The target is a CheY-like chemotaxis protein from Alphaproteobacteria.

Target sequence: MLVVEDEPILRLDAISMVEKAGFEAVEALSSADAIRLLEERLDIRLVYMDLDMPRSRKGIEIAAAIRKRWPPIEIILTAAYFTRESVELPERAEFYPKPVDHVEIVGAMRRLMDREAAKPV

Starting minibinder sequence: MSRELRRAIDYLLESVRFSKRQGIRVEDLLDKILYNGYAYRRRGLASPLMEELLRRVEEARRRFKTPEEVEAFLRRARAA

Backbone model:
């Protein structure tokens, strides 16, 4: 799974959550790094992305671009400064406000990974 | 010390070095980290790893004023 977060403590918290759930975590500190990694790694199936990155006021647009370019990849979005109602989520993306609950996010990851695995190629 | 905690301390060290290169006061970096971590703690959502990191950041913020002092503290914490 790709973790996109620029704040070091929150990024490491998310990586710990992903690894404890039994998934491999790949780190990105910016949306540009995230796109580069998605281009390089064909094995990434889920993106967990922070919308509050200051250098990326267009986090929603980046999430939409990821959905369009890699349709099978599942998308989970987090934010402290946005509400679910204030963002236009890409199709099938899920949104969880910060602070995030690990049980809730891991449940979403497992559910979405099961849905992704069931999709026809 | 767990592999996860060592990696976390290395990330904090890199953040201190980056702040120093950018002319960002180390106190301002530490206060930002504490602000985020306290928001998680208030909700009961801070993981054990986050709590361990916050404890070290709290001590660094309380005891030290310079990035060099904070780096030295974090290196000692990594070695323990």

All structures and binding outcomes here are computed predictions, not measurements.

Under S47T, predicted affinity for the target goes up sharply. The starting design cannot be placed on the target with any confidence, whereas this mutant settles into a defined pose. Yet the binder's new Thr47, in a loop, only grazes the target's Asp13, so direct contact hardly explains the gain. Threonine keeps serine's hydroxyl and adds a methyl branch, which may help shape the loop. This mutant becomes the reference, the design on which new mutations are made and against which they are judged.

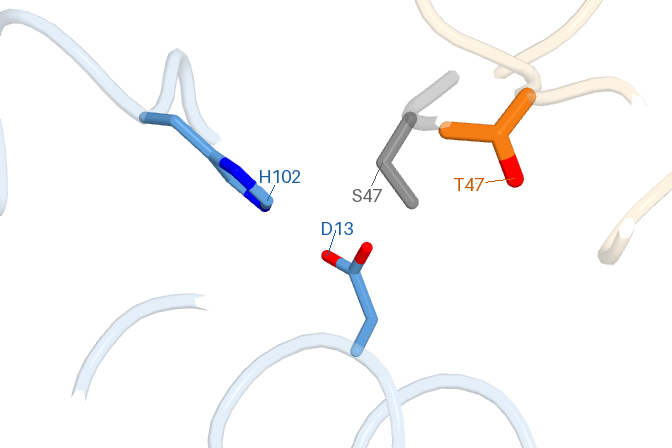
The S47T mutation, with the old side chain in gray, the new one in orange, and the target's Asp13 and His102 in blue. Only one of the repeated predictions is pictured each time, with dashes for its possible hydrogen bonds; a bond that most other predictions lack is treated as absent in the text.

When E14S is introduced into the reference, predicted binding declines. Glu14, in the binder's first helix, sits close to the target's Glu27, and serine removes that pairing of like charges without making a lasting contact of its own. Further away, the binder's Lys32 loses its salt bridge to the target's Asp50. Relieving a repulsion would normally help, so the local contacts leave this result unexplained. Glu14 stays.

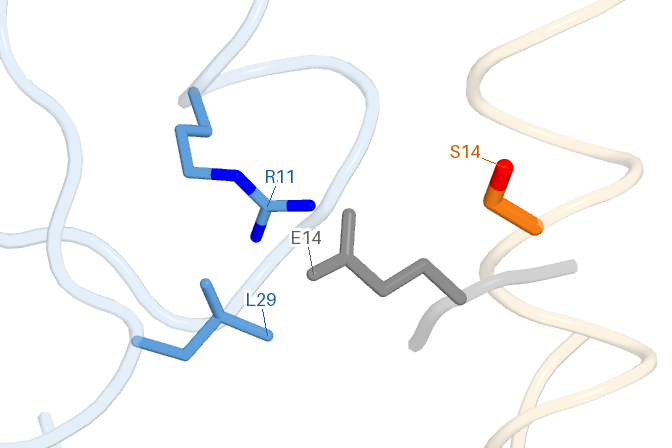
The E14S mutation, shown with the target's Arg11 and Leu29.

The next mutant carries R7M, and it is predicted to bind more weakly than the reference. The binder's Arg7, also in the first helix, lies against the target's Leu12. Methionine finds no steady partner, and the binder's Tyr11 also comes away from the target's Arg11. A hydrophobic side chain might seem the natural neighbor for leucine, but arginine has a hydrocarbon stem of its own, and its reach appears to suit this spot better.

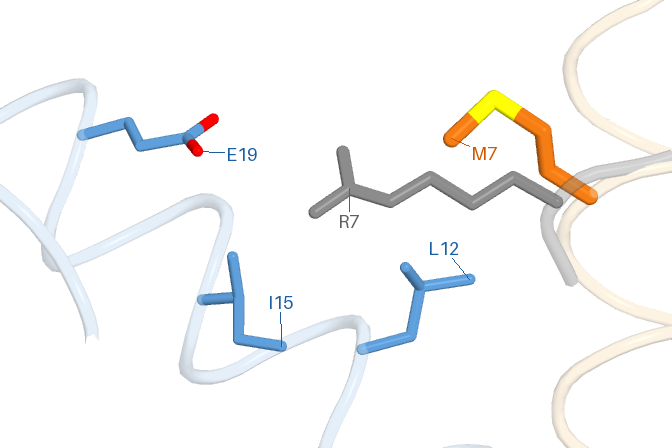
A close-up of R7M with the target's Leu12, Ile15 and Glu19.

In the I33V mutant, the modelled interaction with the target is weakened. Ile33, in the binder's second helix, rests on the target's Glu7, Pro8 and Ile9, and valine still reaches all of them. The losses appear elsewhere, as binder Tyr11 leaves target Arg11 and binder Lys32 gives up its salt bridge to target Asp50. Being a carbon shorter, valine may fill the space less well and let the binder shift.

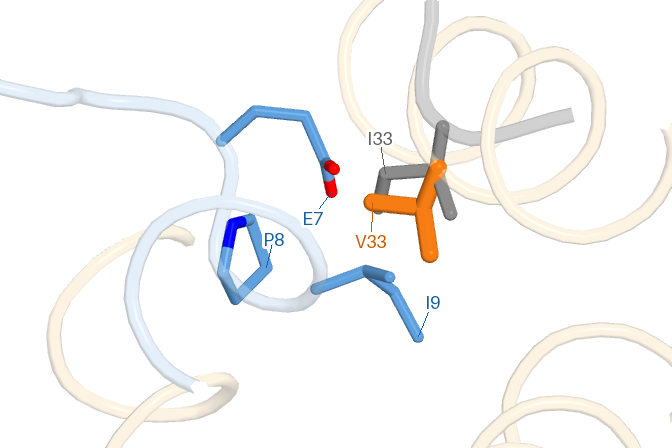
The I33V mutation beside the target's Glu7, Pro8 and Ile9.

Applied to the reference, K32I is predicted to disfavor binding. From the binder's second helix, Lys32 reaches into an acidic patch on the target, forming salt bridges with Asp6 and Asp50 and leaning on Glu7. With isoleucine there, the complex no longer has a reliable arrangement. The likely reason is that a short, branched hydrocarbon has nothing to offer a cluster of carboxylates, which a flexible, positively charged side chain complements well.

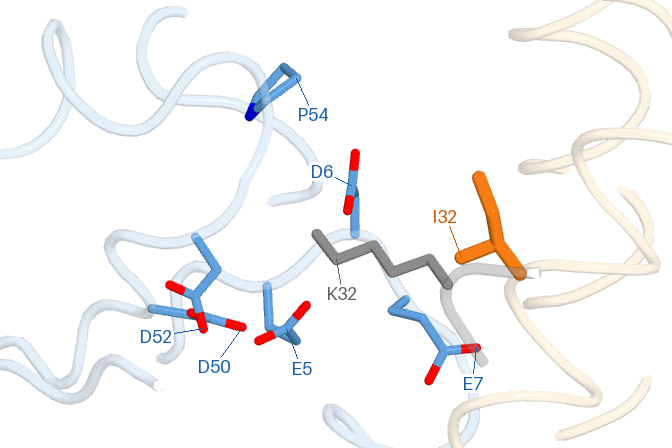
The K32I mutation with target residues including Asp6, Glu7 and Asp50.

Y40E: a far worse binder, by prediction. Tyr40, further along the binder's second helix, sits against the target's Leu10 and Pro99 and forms a hydrogen bond to the backbone of its Val100. The glutamate mutant cannot be confidently positioned at all. It trades a broad aromatic ring for a negative charge beside nonpolar target residues, which probably sacrifices good packing and makes the site costly to bury.

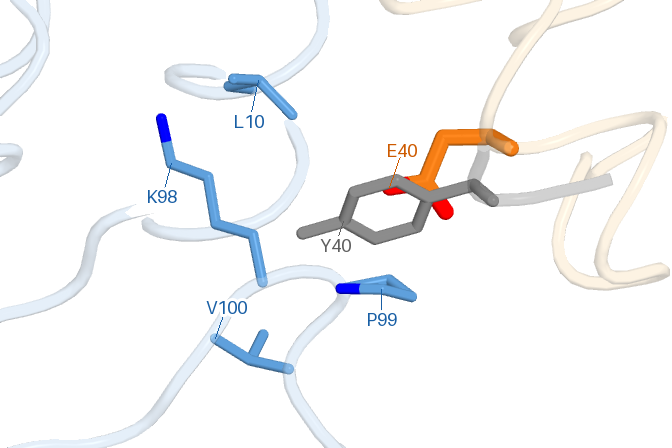
The Y40E mutation with the target's Leu10, Lys98, Pro99 and Val100.

With F18M, the binder is expected to bind more weakly than the reference. Phe18, in the binder's first helix, lies against the target's Leu29 and Ser30, while the methionine version yields no trustworthy pose. Both side chains are hydrophobic, so the difference may come down to shape: a flat, rigid ring offers a surface that a flexible chain does not. The reference still carries only S47T.

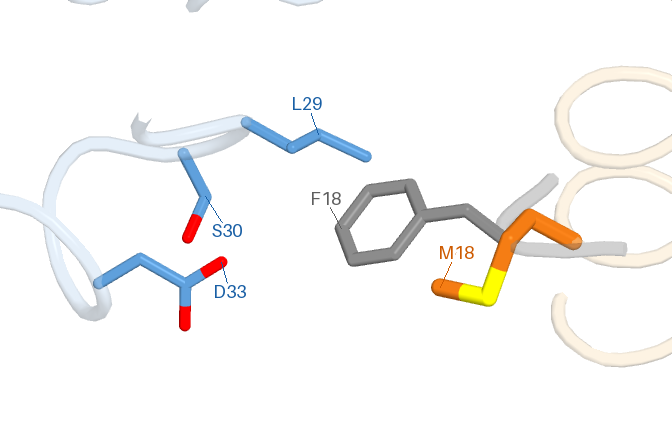
A close-up of F18M with the target's Leu29, Ser30 and Asp33.

Under A8G, computed affinity for the target goes up. Position 8 of the binder, in the first helix, only brushes the target's Leu12, whether it holds alanine or glycine. Around it, however, the binder's own Leu12 and Leu54 both settle onto the target's Ile9, while binder Lys32 loses its salt bridge to target Asp50.

Glycine usually costs a helix some stability, but removing the methyl group here may allow a closer hydrophobic fit. The result also suggests that losing the Asp50 salt bridge is not enough to explain the earlier setbacks. A8G joins S47T in the reference.

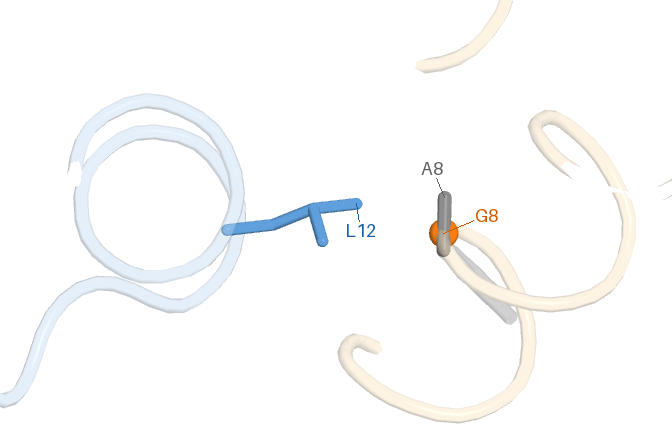
The A8G mutation beside the target's Leu12.

When Y11H is introduced into this reference, modelled binding declines. The binder's Tyr11, in the first helix, spreads across the target's Arg11, Leu12 and Glu27 and forms a hydrogen bond with that glutamate. Histidine keeps the hydrogen bond but packs only against the leucine. A new hydrogen bond from binder Ser15 to target Arg11 does not make up the difference, which suggests that the area covered by the larger ring matters here.

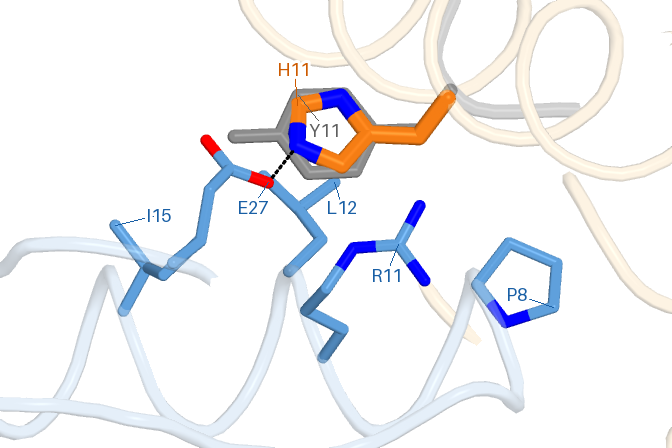
The Y11H mutation with the target's Pro8, Arg11, Leu12, Ile15 and Glu27.

Applied to the reference, A39P favors binding in the prediction. Ala39, in the binder's second helix, scarcely reaches the target's Pro99, whereas proline sits snugly against it. Other contacts rearrange too. Binder Tyr11 picks up target Pro8, and the target's Glu7 gains a salt bridge with binder Lys32 and packing from binder Asn36. In exchange, binder Ile33 leaves that glutamate and Asn36 leaves the target's Leu10.

Proline is a risky residue in a helix because it lacks a backbone NH and can introduce a bend. Here the ring-to-ring contact, perhaps with a small change in helix shape, seems to outweigh that cost. A39P is carried forward with S47T and A8G.

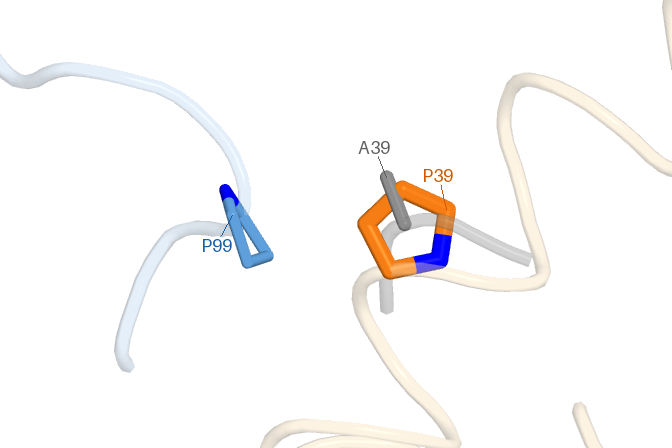
The A39P mutation beside the target's Pro99.

L12E: a worse predicted binder. The binder's Leu12, in the first helix, covers the target's Pro8 and Ile9, and glutamate makes only glancing contact with them. Binder Ser15 also slips off target Pro8, and binder Tyr40 loses its hydrogen bond to the backbone of target Val100, although binder Glu4 gains one to target Ser16. A carboxylate prefers water or a polar partner, so it is probably a poor match for this nonpolar patch.

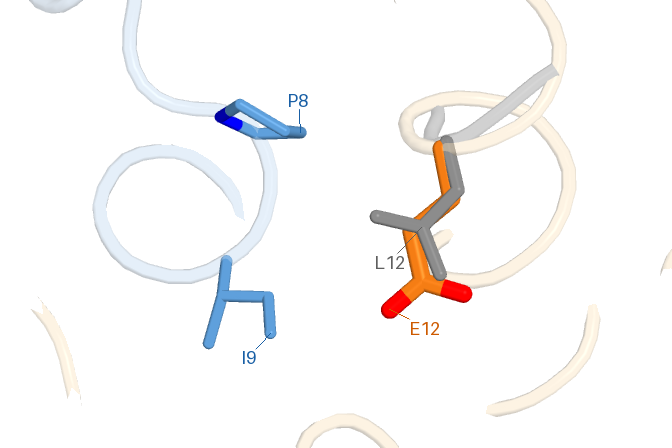
A close-up of L12E with the target's Pro8 and Ile9.

The G37S mutant shows essentially no change in predicted binding. Gly37, in the binder's second helix, has no consistent contact with the target, and serine just skims the target's Ile9 and Leu10. Binder Glu4 gains a hydrogen bond to target Ser16, while the binder's Leu12 and Ser15 lose their packing on the target's Ile9 and Pro8, respectively. There seems to be room for a small side chain but no net reward, so the reference keeps glycine.

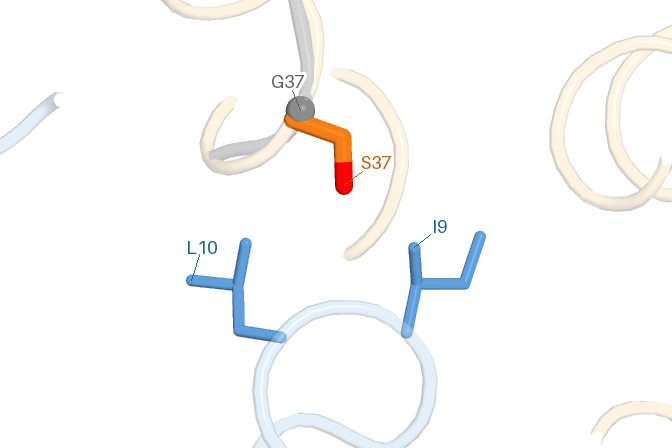
The G37S mutation with the target's Ile9 and Leu10.

Under L49V, predicted affinity holds about steady. Leu49, in the binder's third helix, rests on the target's Leu12, which the shorter valine hardly reaches. The binder's Glu4 now packs against that same leucine and forms a hydrogen bond to target Ser16, possibly compensating. Binder Tyr40 loses its hydrogen bond to the target backbone with no clear overall penalty. The mutation is not kept.

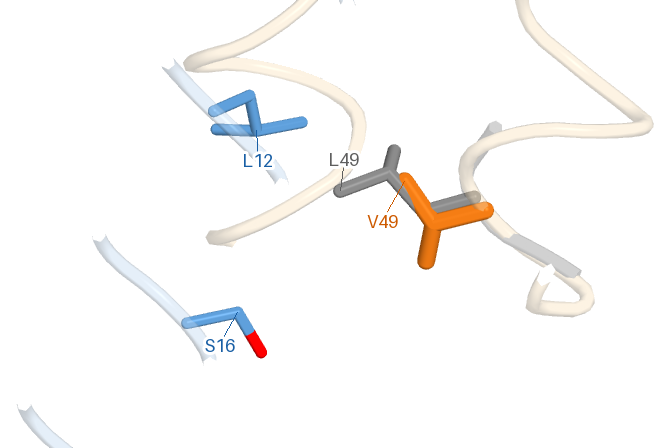
The L49V mutation with the target's Leu12 and Ser16.

When Y40V is introduced into the reference, computed binding declines steeply. In the current design, the binder's Tyr40 nestles against the target's Leu10, Pro99 and Val100 and forms a hydrogen bond to the Val100 backbone. Valine, like glutamate before it, leaves the binder without a dependable pose. Because valine is nonpolar, an unwelcome charge cannot explain both results. The shared loss is tyrosine's large ring and long reach, which probably anchor this part of the interface.

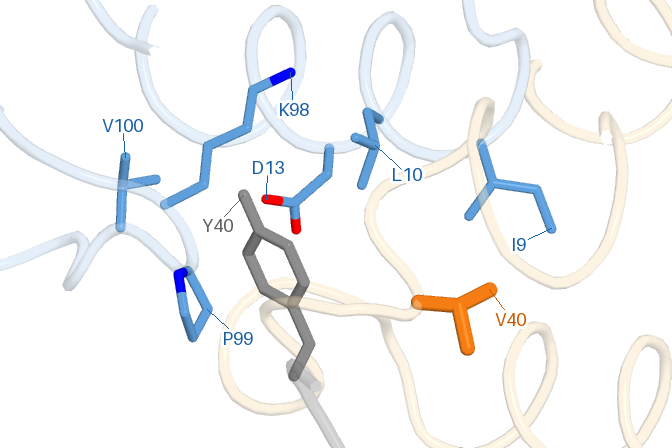
The Y40V mutant laid onto the earlier design's pose, with target residues including Leu10, Pro99 and Val100.

Next comes L49R, and this mutant is predicted to bind about as strongly as the reference. Arginine at binder position 49 preserves the packing on the target's Leu12 and adds a hydrogen bond to its Ser16. Elsewhere, binder Ile33 returns to target Glu7 and binder Tyr35 forms a hydrogen bond with target Tyr81. Against that, binder Tyr11 leaves target Pro8, and binder Lys32 loses both its packing and its salt bridge with Glu7. The gains and losses appear to cancel, and Leu49 stays.

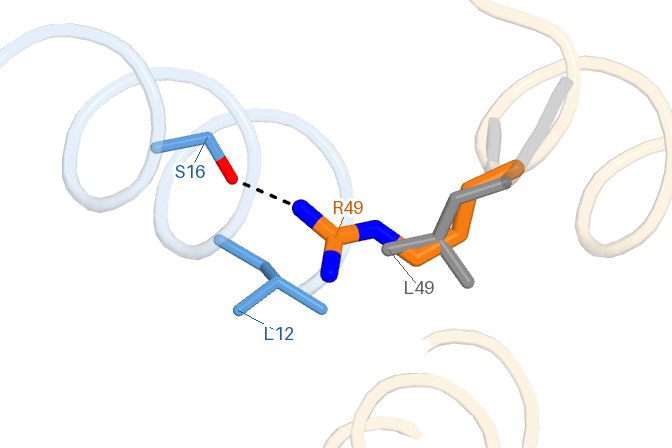
A close-up of L49R with the target's Leu12 and Ser16.

In the P39E mutant, the predicted interaction is weakened. Glutamate at binder position 39 only grazes the target's Pro99, much as alanine does, and much of the rearrangement that comes with proline is undone. The binder's Ile33 and Asn36 return to the target's Glu7 and Leu10, respectively, and binder Phe18 picks up target Leu29. Meanwhile, binder Lys32 loses its salt bridge to Glu7, and binder Tyr11 comes off target Pro8 and Ile15. This supports the idea that proline helps through both its own contact and the way it seats the binder.

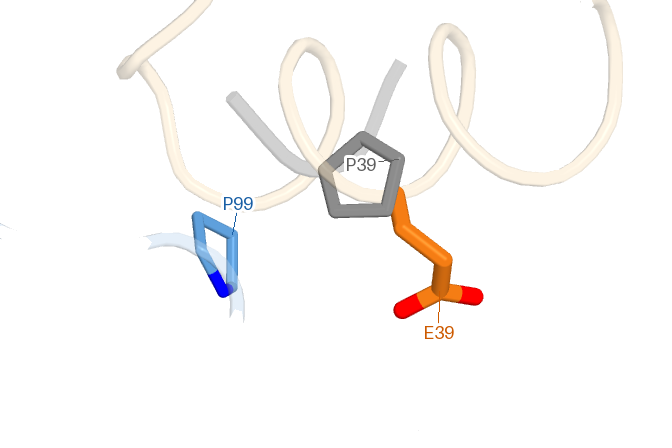
The P39E mutation beside the target's Pro99.

Applied to the reference, S15K is roughly neutral for modelled binding. Ser15, in the binder's first helix, touches the target's Pro8, and lysine does the same with no other contacts changing. The base of the side chain probably supplies that contact, leaving the extra length and charge with little to do. The reference keeps serine.

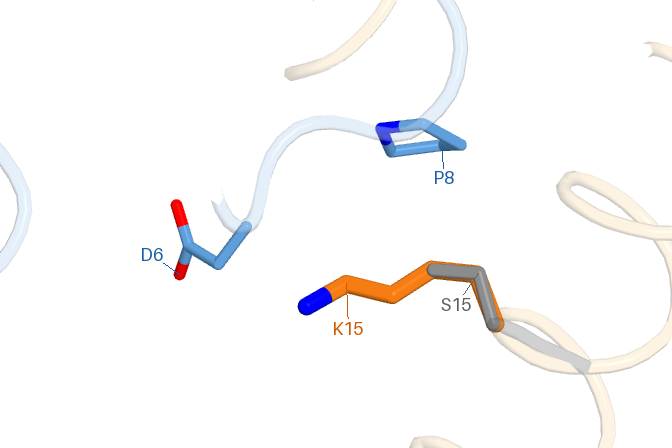
The S15K mutation with the target's Asp6 and Pro8.

R7Y: a worse binder in the prediction. In this reference, the binder's Arg7 both lies along the target's Leu12 and forms a salt bridge with its Glu19. Tyrosine cannot make the salt bridge and only skims the leucine, and binder Lys32 also loses its hold on target Glu7. Since neither methionine nor tyrosine can stand in for arginine, the position seems to call for a long, flexible stem with a positive tip.

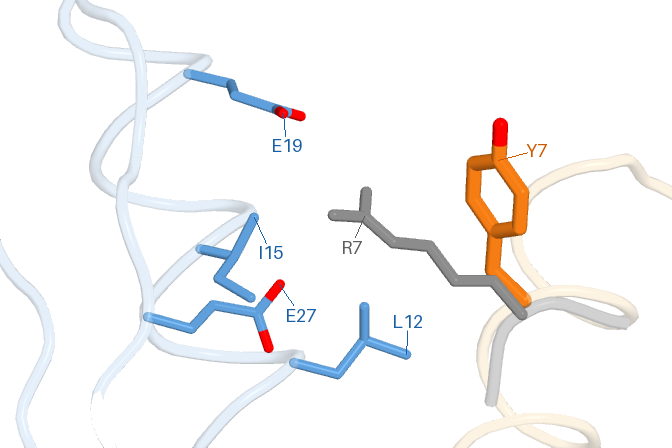
The R7Y mutation with the target's Leu12, Ile15, Glu19 and Glu27.

The best design overall combines S47T, A8G and A39P. It is predicted to bind far better than the starting design, and its interface is modelled with confidence.

Final sequence: MSRELRRGIDYLLESVRFSKRQGIRVEDLLDKILYNGYPYRRRGLATPLMEELLRRVEEARRRFKTPEEVEAFLRRARAA

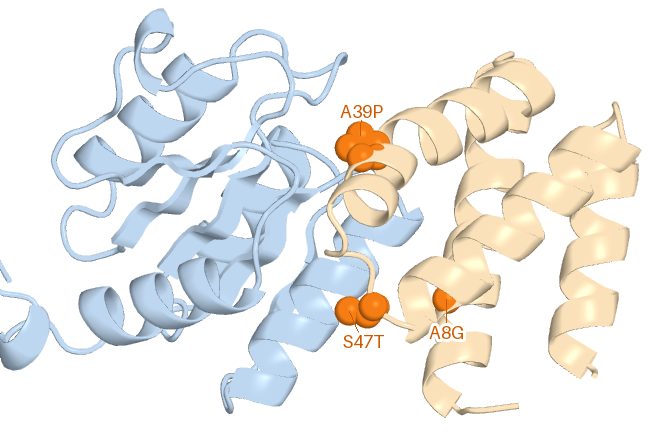
The whole final complex, with the target in pale blue, the binder in pale orange, and the side chains that differ from the start as orange spheres.

For this target, the predictions favor a binder that covers the nonpolar surface formed by Pro8, Ile9, Leu10 and Leu12, along with the loop around Pro99. At that loop, they favor tyrosine at binder position 40, where replacement is most costly, and proline at 39. Against the target's helix, they favor a large aromatic ring at binder position 11 and full-sized hydrophobic side chains at 12 and 33. The binder's Met50, Leu53 and Leu54 also gather on the target's Ile9, though no mutant tests them.

Around this nonpolar center, the predictions favor long, positively charged side chains, with binder Arg7 facing target Glu19 and binder Lys32 facing the acidic patch around target Glu7. They also prefer that the binder keep Phe18, which ends up against the target's Arg55, and Glu14, for reasons the contacts leave unclear. The binder's Thr47 and Gly8 seem to help indirectly, while its positions 15, 37 and 49 tolerate the substitutions tried.

The changes to avoid, according to these predictions, are shrinking or removing the aromatic rings at binder positions 11, 18 and 40, trimming Ile33, taking the positive charge from 7 or 32, and placing glutamate against the target's nonpolar surface at 12, 39 or 40.